Minibinder variants against a bacterial DUF2862 domain-containing protein

The target is a DUF2862 domain-containing protein from bacteria.

Target sequence: MNATTKTNRRLTPGTQVVSREDGEPGRIVRVCTFRRNGIDAWSYLVDTAAGREIWEVGELFVPTQA

Starting binder sequence: NEENAPVSEDVKARLRRIMAALEGADEEEVRRALDETERIYREAGIKNSKVKRLLNLARDYIDYPNPDVEAVIVLLERILRRLIAQ

Co-folded model of the target and the binder:
Amino acid sequence: MNATTKTNRRLTPGTQVVSREDGEPGRIVRVCTFRRNGIDAWSYLVDTAAGREIWEVGELFVPTQA
Amino acid sequence: NEENAPVSEDVKARLRRIMAALEGADEEEVRRALDETERIYREAGIKNSKVKRLLNLARDYIDYPNPDVEAVIVLLERILRRLIAQ
């Protein structure tokens, strides 16, 4: 049995998210990686009603279901 | 204040051509598009702090080894649409 790979605390594709900027809802399509100050970082490709967008980790949250 | 001052129609026409060229663009074409967009931003004296942040992010992406070209295209389209609307 392979050990479960924990890549990090990233959100997974299909996760419903909301923009902190304007409340626009979206769905994670995939994680997009880049490098900042020599360190690997990531943002999200997100499907929204306005089309696909890139949202940074701090620009979104997962809504609490009421 | 100069933040978000209107962008000239001549500059917008150039930005529209860049945006049109992004369809199906490969890494080299996307890199040139980002270079030209940065150049236009600087040379036209554009002041838009949201666009500047997005330009910095796009540069971080394209300079990554084996860059995520789709992500840069998405960022560039957002950048270009914002500038064309300015």

Every structure and binding effect described here is a computed prediction, and none has been measured.

1. In the starting design, the first baseline, Y61 on binder helix 3 lies against target C32 and F34 and hydrogen-bonds to S43 and the C32 backbone. Which way does predicted affinity move with Y61->W? Sharply downward. The variant has no dependable bound structure, so its contacts are unknown. Tryptophan may be too bulky for this site, and its ring nitrogen may be poorly placed to supply the tyrosine's hydrogen bonds.

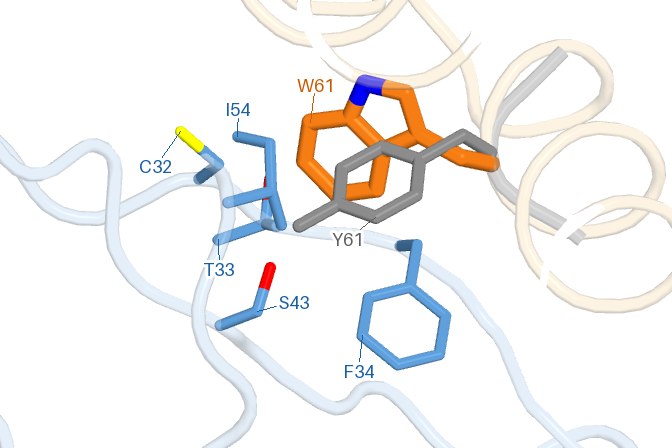
Y61->W laid onto the baseline's pose near target C32, T33, F34, S43 and I54, with the old side chain gray, the new one orange and target residues blue. Throughout, dashed lines are the polar contacts of just the one model drawn; a bond that most other predictions lack is treated as absent in the text.

2. Binder L75, on helix 4, rests against target I54. Is it correct to say that the L75->W variant is predicted to outperform the baseline in binding? No, it underperforms by a wide margin. The binder cannot be placed reliably on the target. Leucine and isoleucine make a compact hydrophobic pair, and a large indole probably holds the helix away from the target strand.

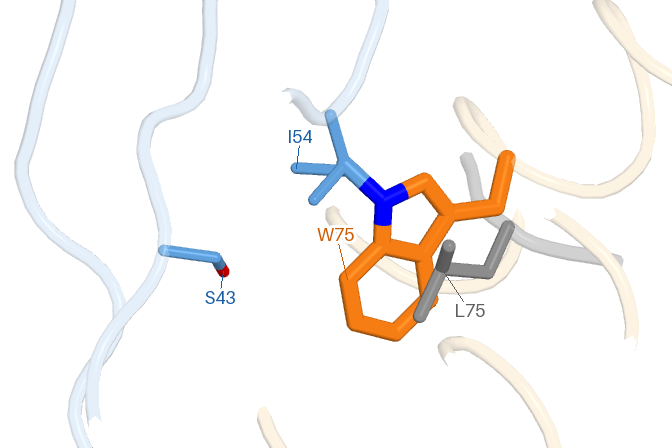
L75->W beside target S43 and I54.

3. Binder loop residue D68 forms a salt bridge with target R30, while binder L75 touches target I54. Is the interaction likely to be reinforced by D68->K/L75->I? No, it is predicted to be severely undermined. No clear binding arrangement emerges. Lysine may repel target R30, and the beta-branched isoleucine may fit the helix less well, but the two effects cannot be separated here.

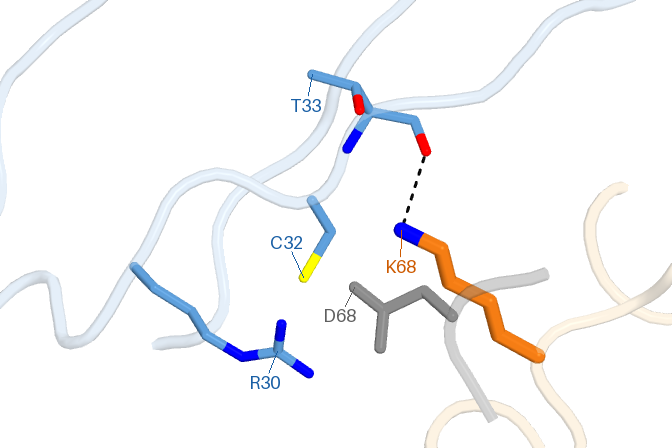
D68->K near target R30, C32 and T33.

4. Binder A71, on helix 4, sits against target C32 and I54. Answer with up, down or flat: how does A71->Y affect predicted binding? Down, and steeply. Where this variant would sit is uncertain. Since alanine's single methyl group already reaches the target, the helix probably runs too close to the strands to admit an aromatic ring.

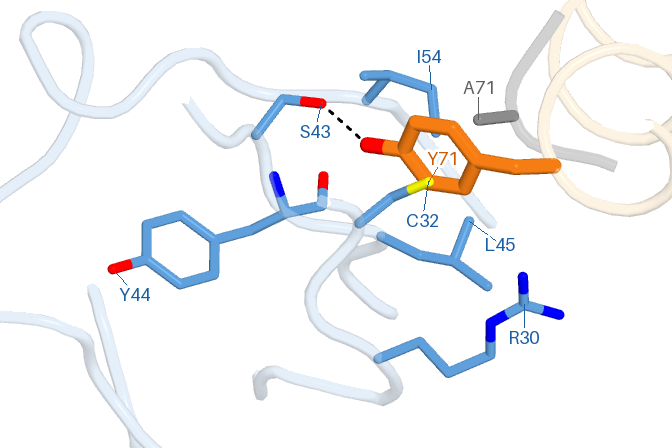
A71->Y among target R30, C32, S43, Y44, L45 and I54.

5. Binder D60, on helix 3, touches target F34 and pairs with the positive charge of target R36. In which direction does computed affinity move with D60->Q? Downward. The modelled complex is too uncertain to show new contacts. Glutamine can hydrogen-bond but carries no charge, so losing the salt bridge is a plausible cause.

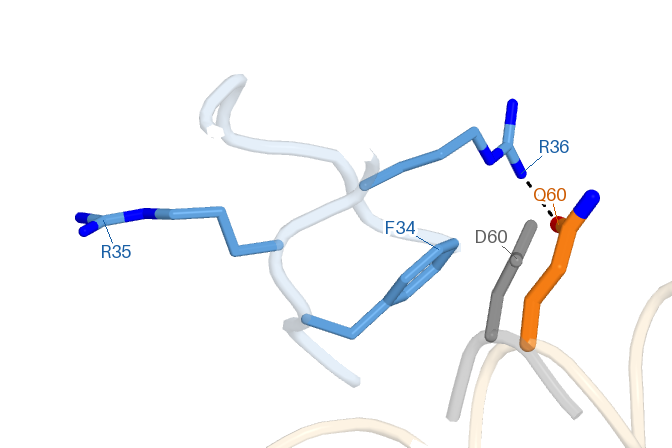
D60->Q next to target F34, R35 and R36.

6. Binder Y64, in the loop after helix 3, leans on target F34 and R35. Is it correct to expect the Y64->D variant to bind better than the baseline? Yes, it is predicted to bind far better, and it becomes the new baseline. D64 trades the ring's packing for a hydrogen bond to the backbone of target R35, and binder Y61 gains one to the backbone of target S43. A short carboxylate is a good acceptor for a backbone NH, and it may let this end of the helix settle more snugly.

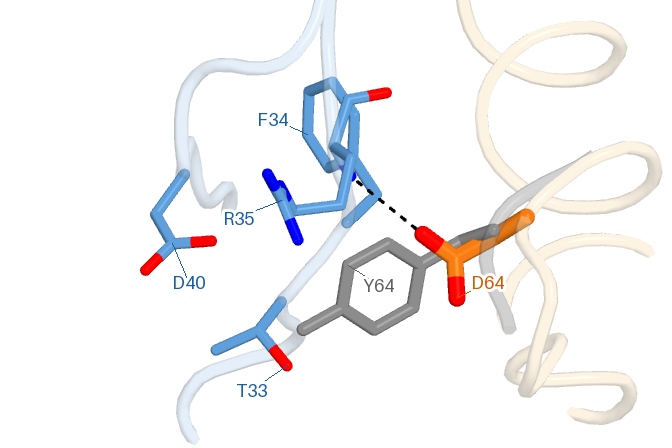
Y64->D with target T33, F34, R35 and D40.

7. Binder V74, on helix 4, contacts target L45, E53 and I54. Is V74->F likely to reinforce the interaction? Yes, predicted binding improves, and the edit joins Y64->D in the baseline. F74 lies against target L45 and R52, where its broad ring probably covers the leucine and the arginine's long side chain well. Salt bridges shift too and may contribute. Binder K50 switches from target E21 to E56, binder R78 gains target E59, and binder R81 gains target E53, while binder E70 loses target R52.

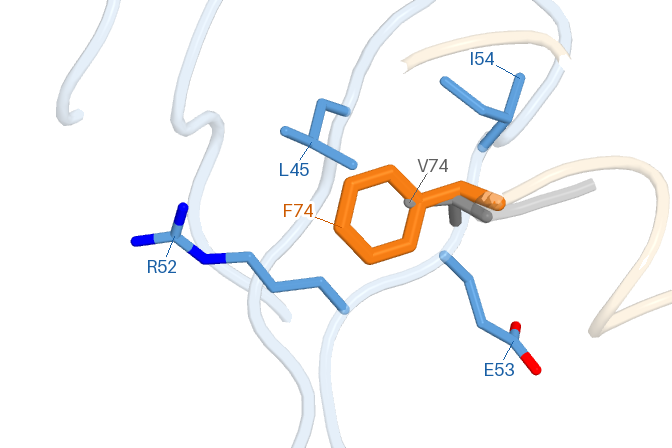
V74->F beside target L45, R52, E53 and I54.

8. Binder R78, on helix 4, forms salt bridges with target E21, E53 and E59, lies along E53 and hydrogen-bonds to the I54 backbone. Up, down or flat: what does R78->Q do to predicted binding? Flat, so the baseline keeps R78. Q78 gives up the salt bridges but retains the packing and the backbone bond. Binder K50 and R53 both lose target E56, and K50 returns to target E21. The contacts that glutamine preserves may matter more here than the charge.

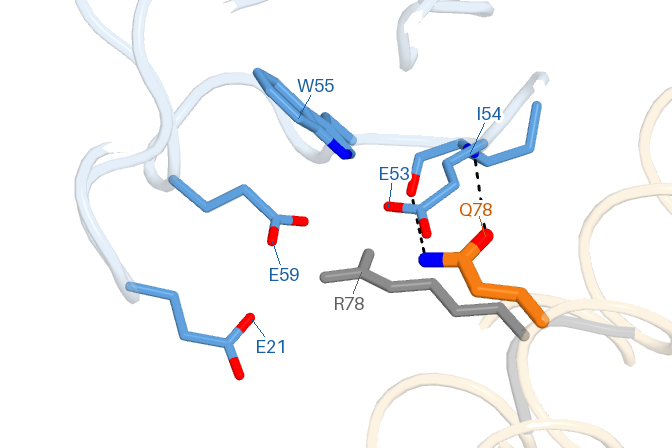
R78->Q among target E21, E53, I54, W55 and E59.

9. Binder R53, on helix 3, makes a salt bridge with target E56. Where does predicted affinity go with R53->D? Essentially nowhere, and the baseline is unchanged. D53 has no lasting contact with the target. Since even a charge reversal is tolerated, this bridge probably contributes little, as is common for ion pairs exposed to water.

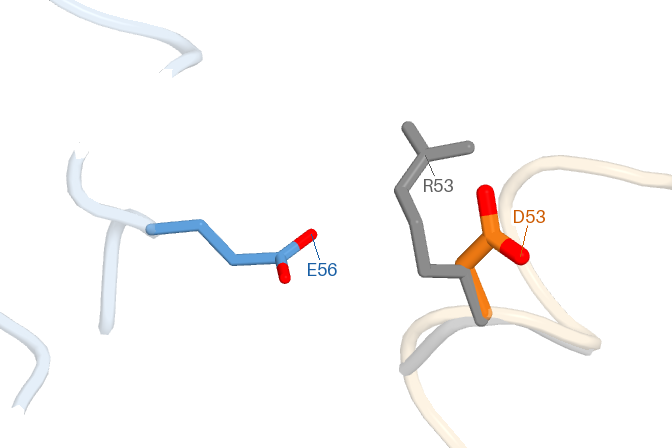
R53->D near target E56.

10. Binder V30, on helix 2, makes no regular contact with the target. Binder Y61 touches target C32 and F34 and hydrogen-bonds to the C32 and S43 backbones and the S43 side chain. Is it correct to say that V30->A/Y61->F outperforms the baseline in modelled binding? No, it falls far short. No trustworthy complex is predicted. Phenylalanine keeps the ring but lacks the hydrogen-bonding hydroxyl, which makes Y61->F the likelier cause, although this variant does not isolate it.

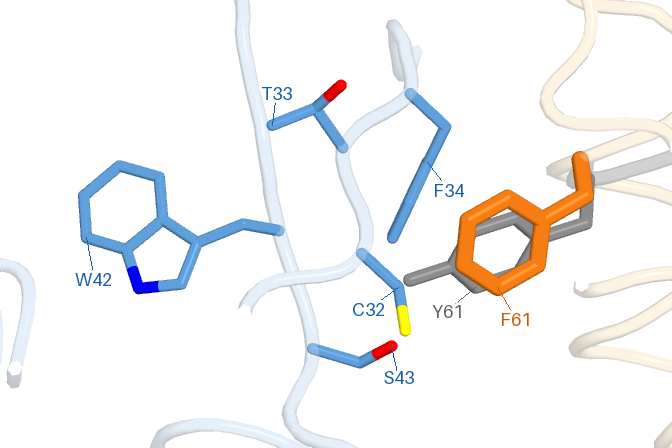
Y61->F with target C32, T33, F34, W42 and S43.

11. Binder D60 touches target F34 and bridges to target R36, while binder V30 lies outside the interface. Is the interaction likely to be reinforced by V30->A/D60->E? Yes, it is predicted to be stronger, and both edits enter the baseline. E60 keeps the same partners as the aspartate, and A30 also stays off the target, so the contacts do not explain the gain. The longer glutamate may reach target R36 more comfortably, but neither edit can be credited alone. The presence of A30 in this variant does strengthen the suspicion against F61 in variant 10.

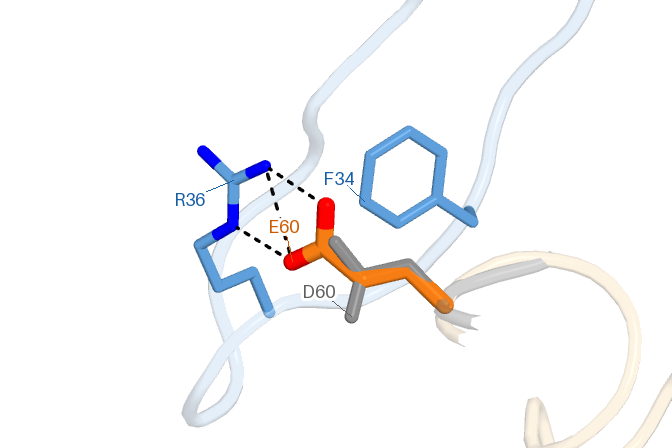
D60->E beside target F34 and R36.

12. Binder F74 covers target L45 and R52. Binder R78 pairs with target E21, E53 and E59, rests on E53 and bonds to the I54 backbone. Is predicted binding up, down or flat with F74->V/R78->Q? Flat, and neither edit is carried forward. V74 touches target L45, R52, E53 and I54, while Q78 keeps the packing and backbone bond. Elsewhere, binder K50 comes to rest on target E21, and binder R53 and E70 gain salt bridges to target E59 and R52, respectively. These additions may offset the loss of the ring and the charge.

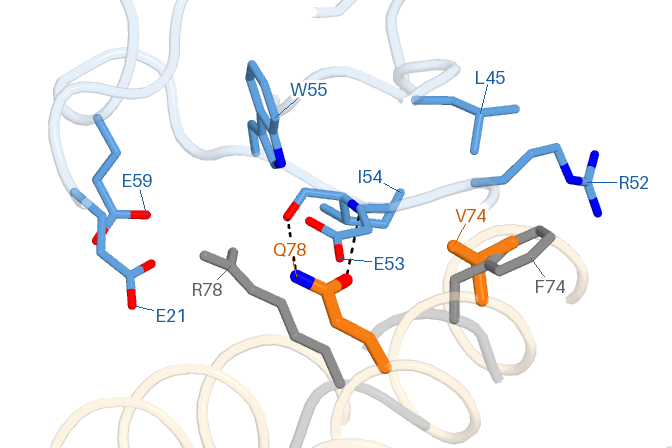
F74->V/R78->Q with target E21, L45, R52, E53, I54, W55 and E59.

13. Binder L57, on helix 3, nestles against target F34 and E56. Which direction does expected affinity take with L57->N? Downward, by a large amount. The prediction settles on no reliable placement for the binder. Asparagine is polar and a little smaller than leucine, so it probably removes hydrophobic contact with target F34 and leaves an amide without good partners.

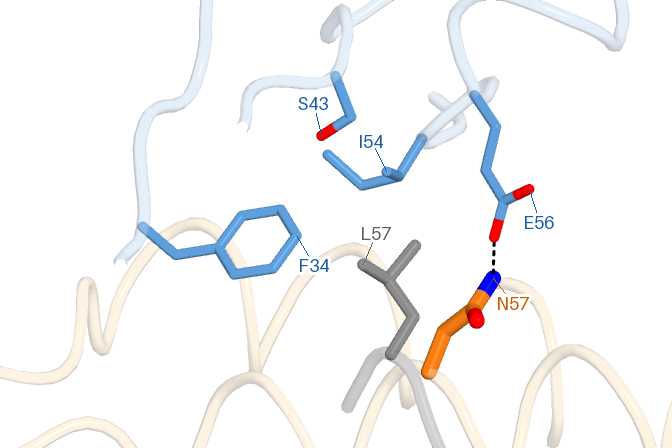
L57->N near target F34, S43, I54 and E56.

14. Binder Y61 now touches target C32, T33 and F34, with hydrogen bonds to the C32 and S43 backbones and the S43 side chain. Is it correct to say that the Y61->H variant beats the baseline in predicted binding? No, the two are on par, and Y61 stays. H61 loses the backbone bonds and the T33 contact, but still touches target C32 and F34 and hydrogen-bonds to S43. Binder L57 also gains contact with target S43. Together with the tryptophan and phenylalanine variants, this suggests that the site favors a single ring able to form a hydrogen bond.

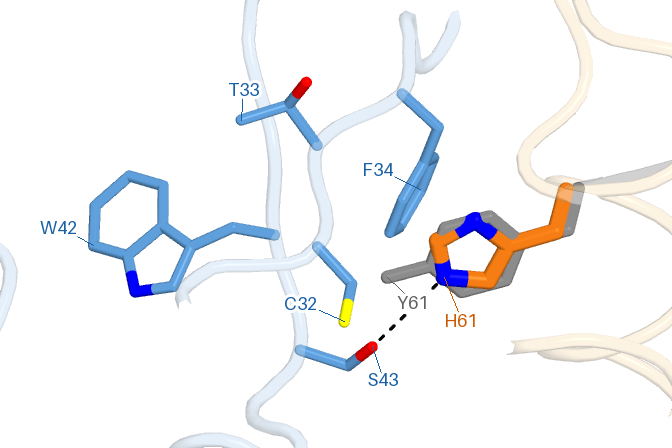
Y61->H among target C32, T33, F34, W42 and S43.

15. Binder F74 lies against target L45 and R52. Is F74->V on its own likely to reinforce the interaction? No, it is predicted to undermine it, and F74 stays. V74 touches target L45, E53 and I54, and binder E70 regains its bridge to target R52. However, binder K50 and R78 lose their bridges to target E59, and R78 loses its bond to the target I54 backbone. The result agrees with variant 7. That backbone bond survives in variant 12, which may be why valine is tolerated there, though the link is uncertain.

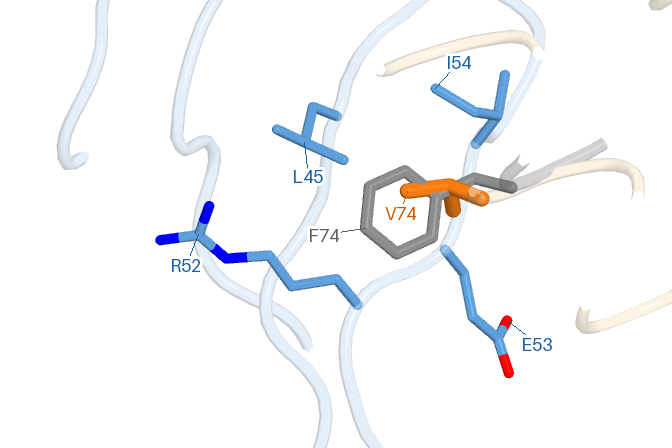
F74->V next to target L45, R52, E53 and I54.

16. Binder L80, on helix 4, has no persistent partner on the target. Answer with up, down or flat: how does L80->A affect computed binding? Flat, and the edit is not kept. A80 makes no lasting contact either. Although this helix supplies much of the interface, position 80 probably faces away from the target, where trimming the side chain matters little to binding.

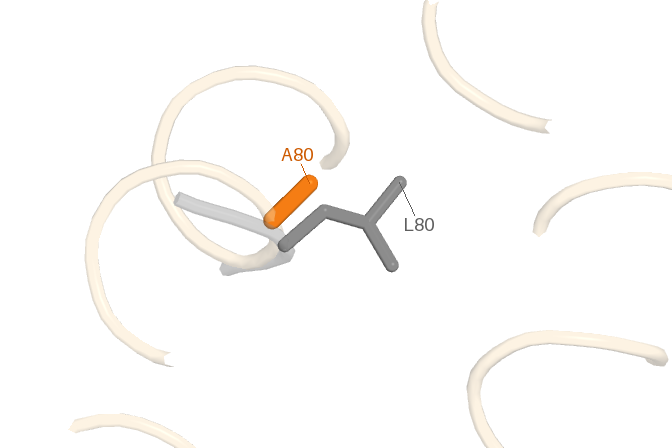
L80->A, with no target residue close enough to be drawn.

17. Binder R78 bridges to target E21, E53 and E59, lies along E53 and hydrogen-bonds to the I54 backbone. Which way does predicted affinity move with R78->L? Far downward, so the baseline keeps R78. The variant gives no credible bound structure. Lost charge alone is an unlikely explanation, because neutral glutamine is tolerated. Unlike arginine and glutamine, leucine has no side-chain donor for the backbone bond, and it would put a nonpolar group among the target's acidic residues.

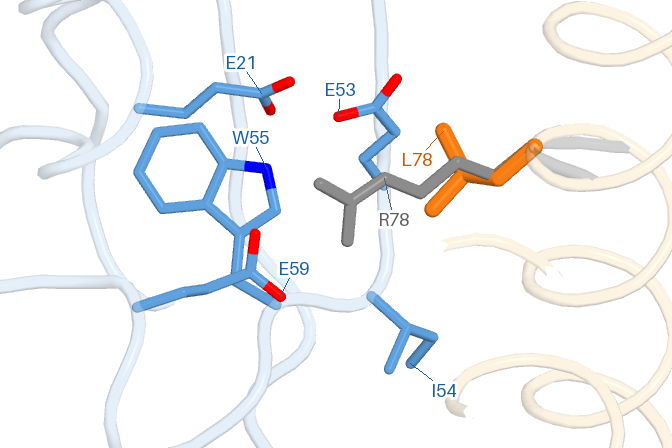
R78->L laid onto the baseline's pose near target E21, E53, I54, W55 and E59.

The best design overall is variant 11, which carries V30->A/D60->E/Y64->D/V74->F relative to the start. It is predicted to bind far better than the starting design, and its interface is modelled with confidence.

Final binder sequence: NEENAPVSEDVKARLRRIMAALEGADEEEARRALDETERIYREAGIKNSKVKRLLNLAREYIDDPNPDVEAVIFLLERILRRLIAQ

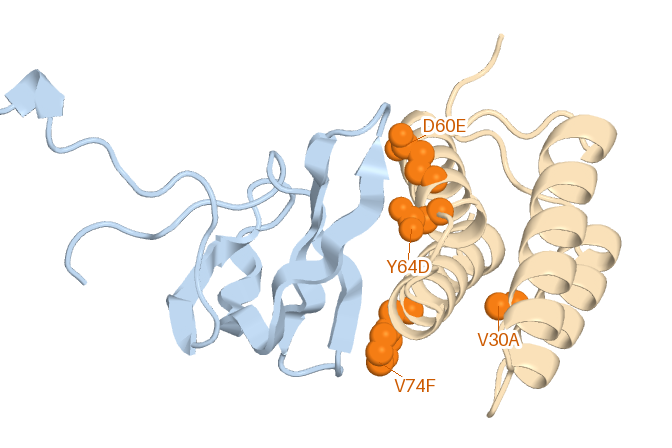
The whole final complex, with the target pale blue, the binder pale orange and the side chains that differ from the start as orange spheres.

The predictions favor a binder that fits helices 3 and 4 closely against the target's strands. Binder L57 and L75 provide hydrophobic contact with target F34 and I54, respectively, and the small binder A71 sits against target C32 and I54. Binder position 61 does best with a hydrogen-bonding single ring, tyrosine or histidine, near target S43. At binder position 74, phenylalanine against target L45 and R52 is preferred to valine, at least while the binder has R78.

Around this core, the predictions favor hydrogen bonds to the target's backbone, from aspartate at binder position 64 to target R35 and from arginine or glutamine at position 78 to target I54. They also favor an acid at binder position 60, facing target R36, and possibly at 68, facing target R30, though that position is changed only in a paired edit. Binder R53 and L80 appear to matter little. The edits to avoid are those that put bulky rings at 71 or 75, tryptophan or probably phenylalanine at 61, a small polar residue at 57, a neutral amide at 60, or a purely hydrophobic side chain at 78.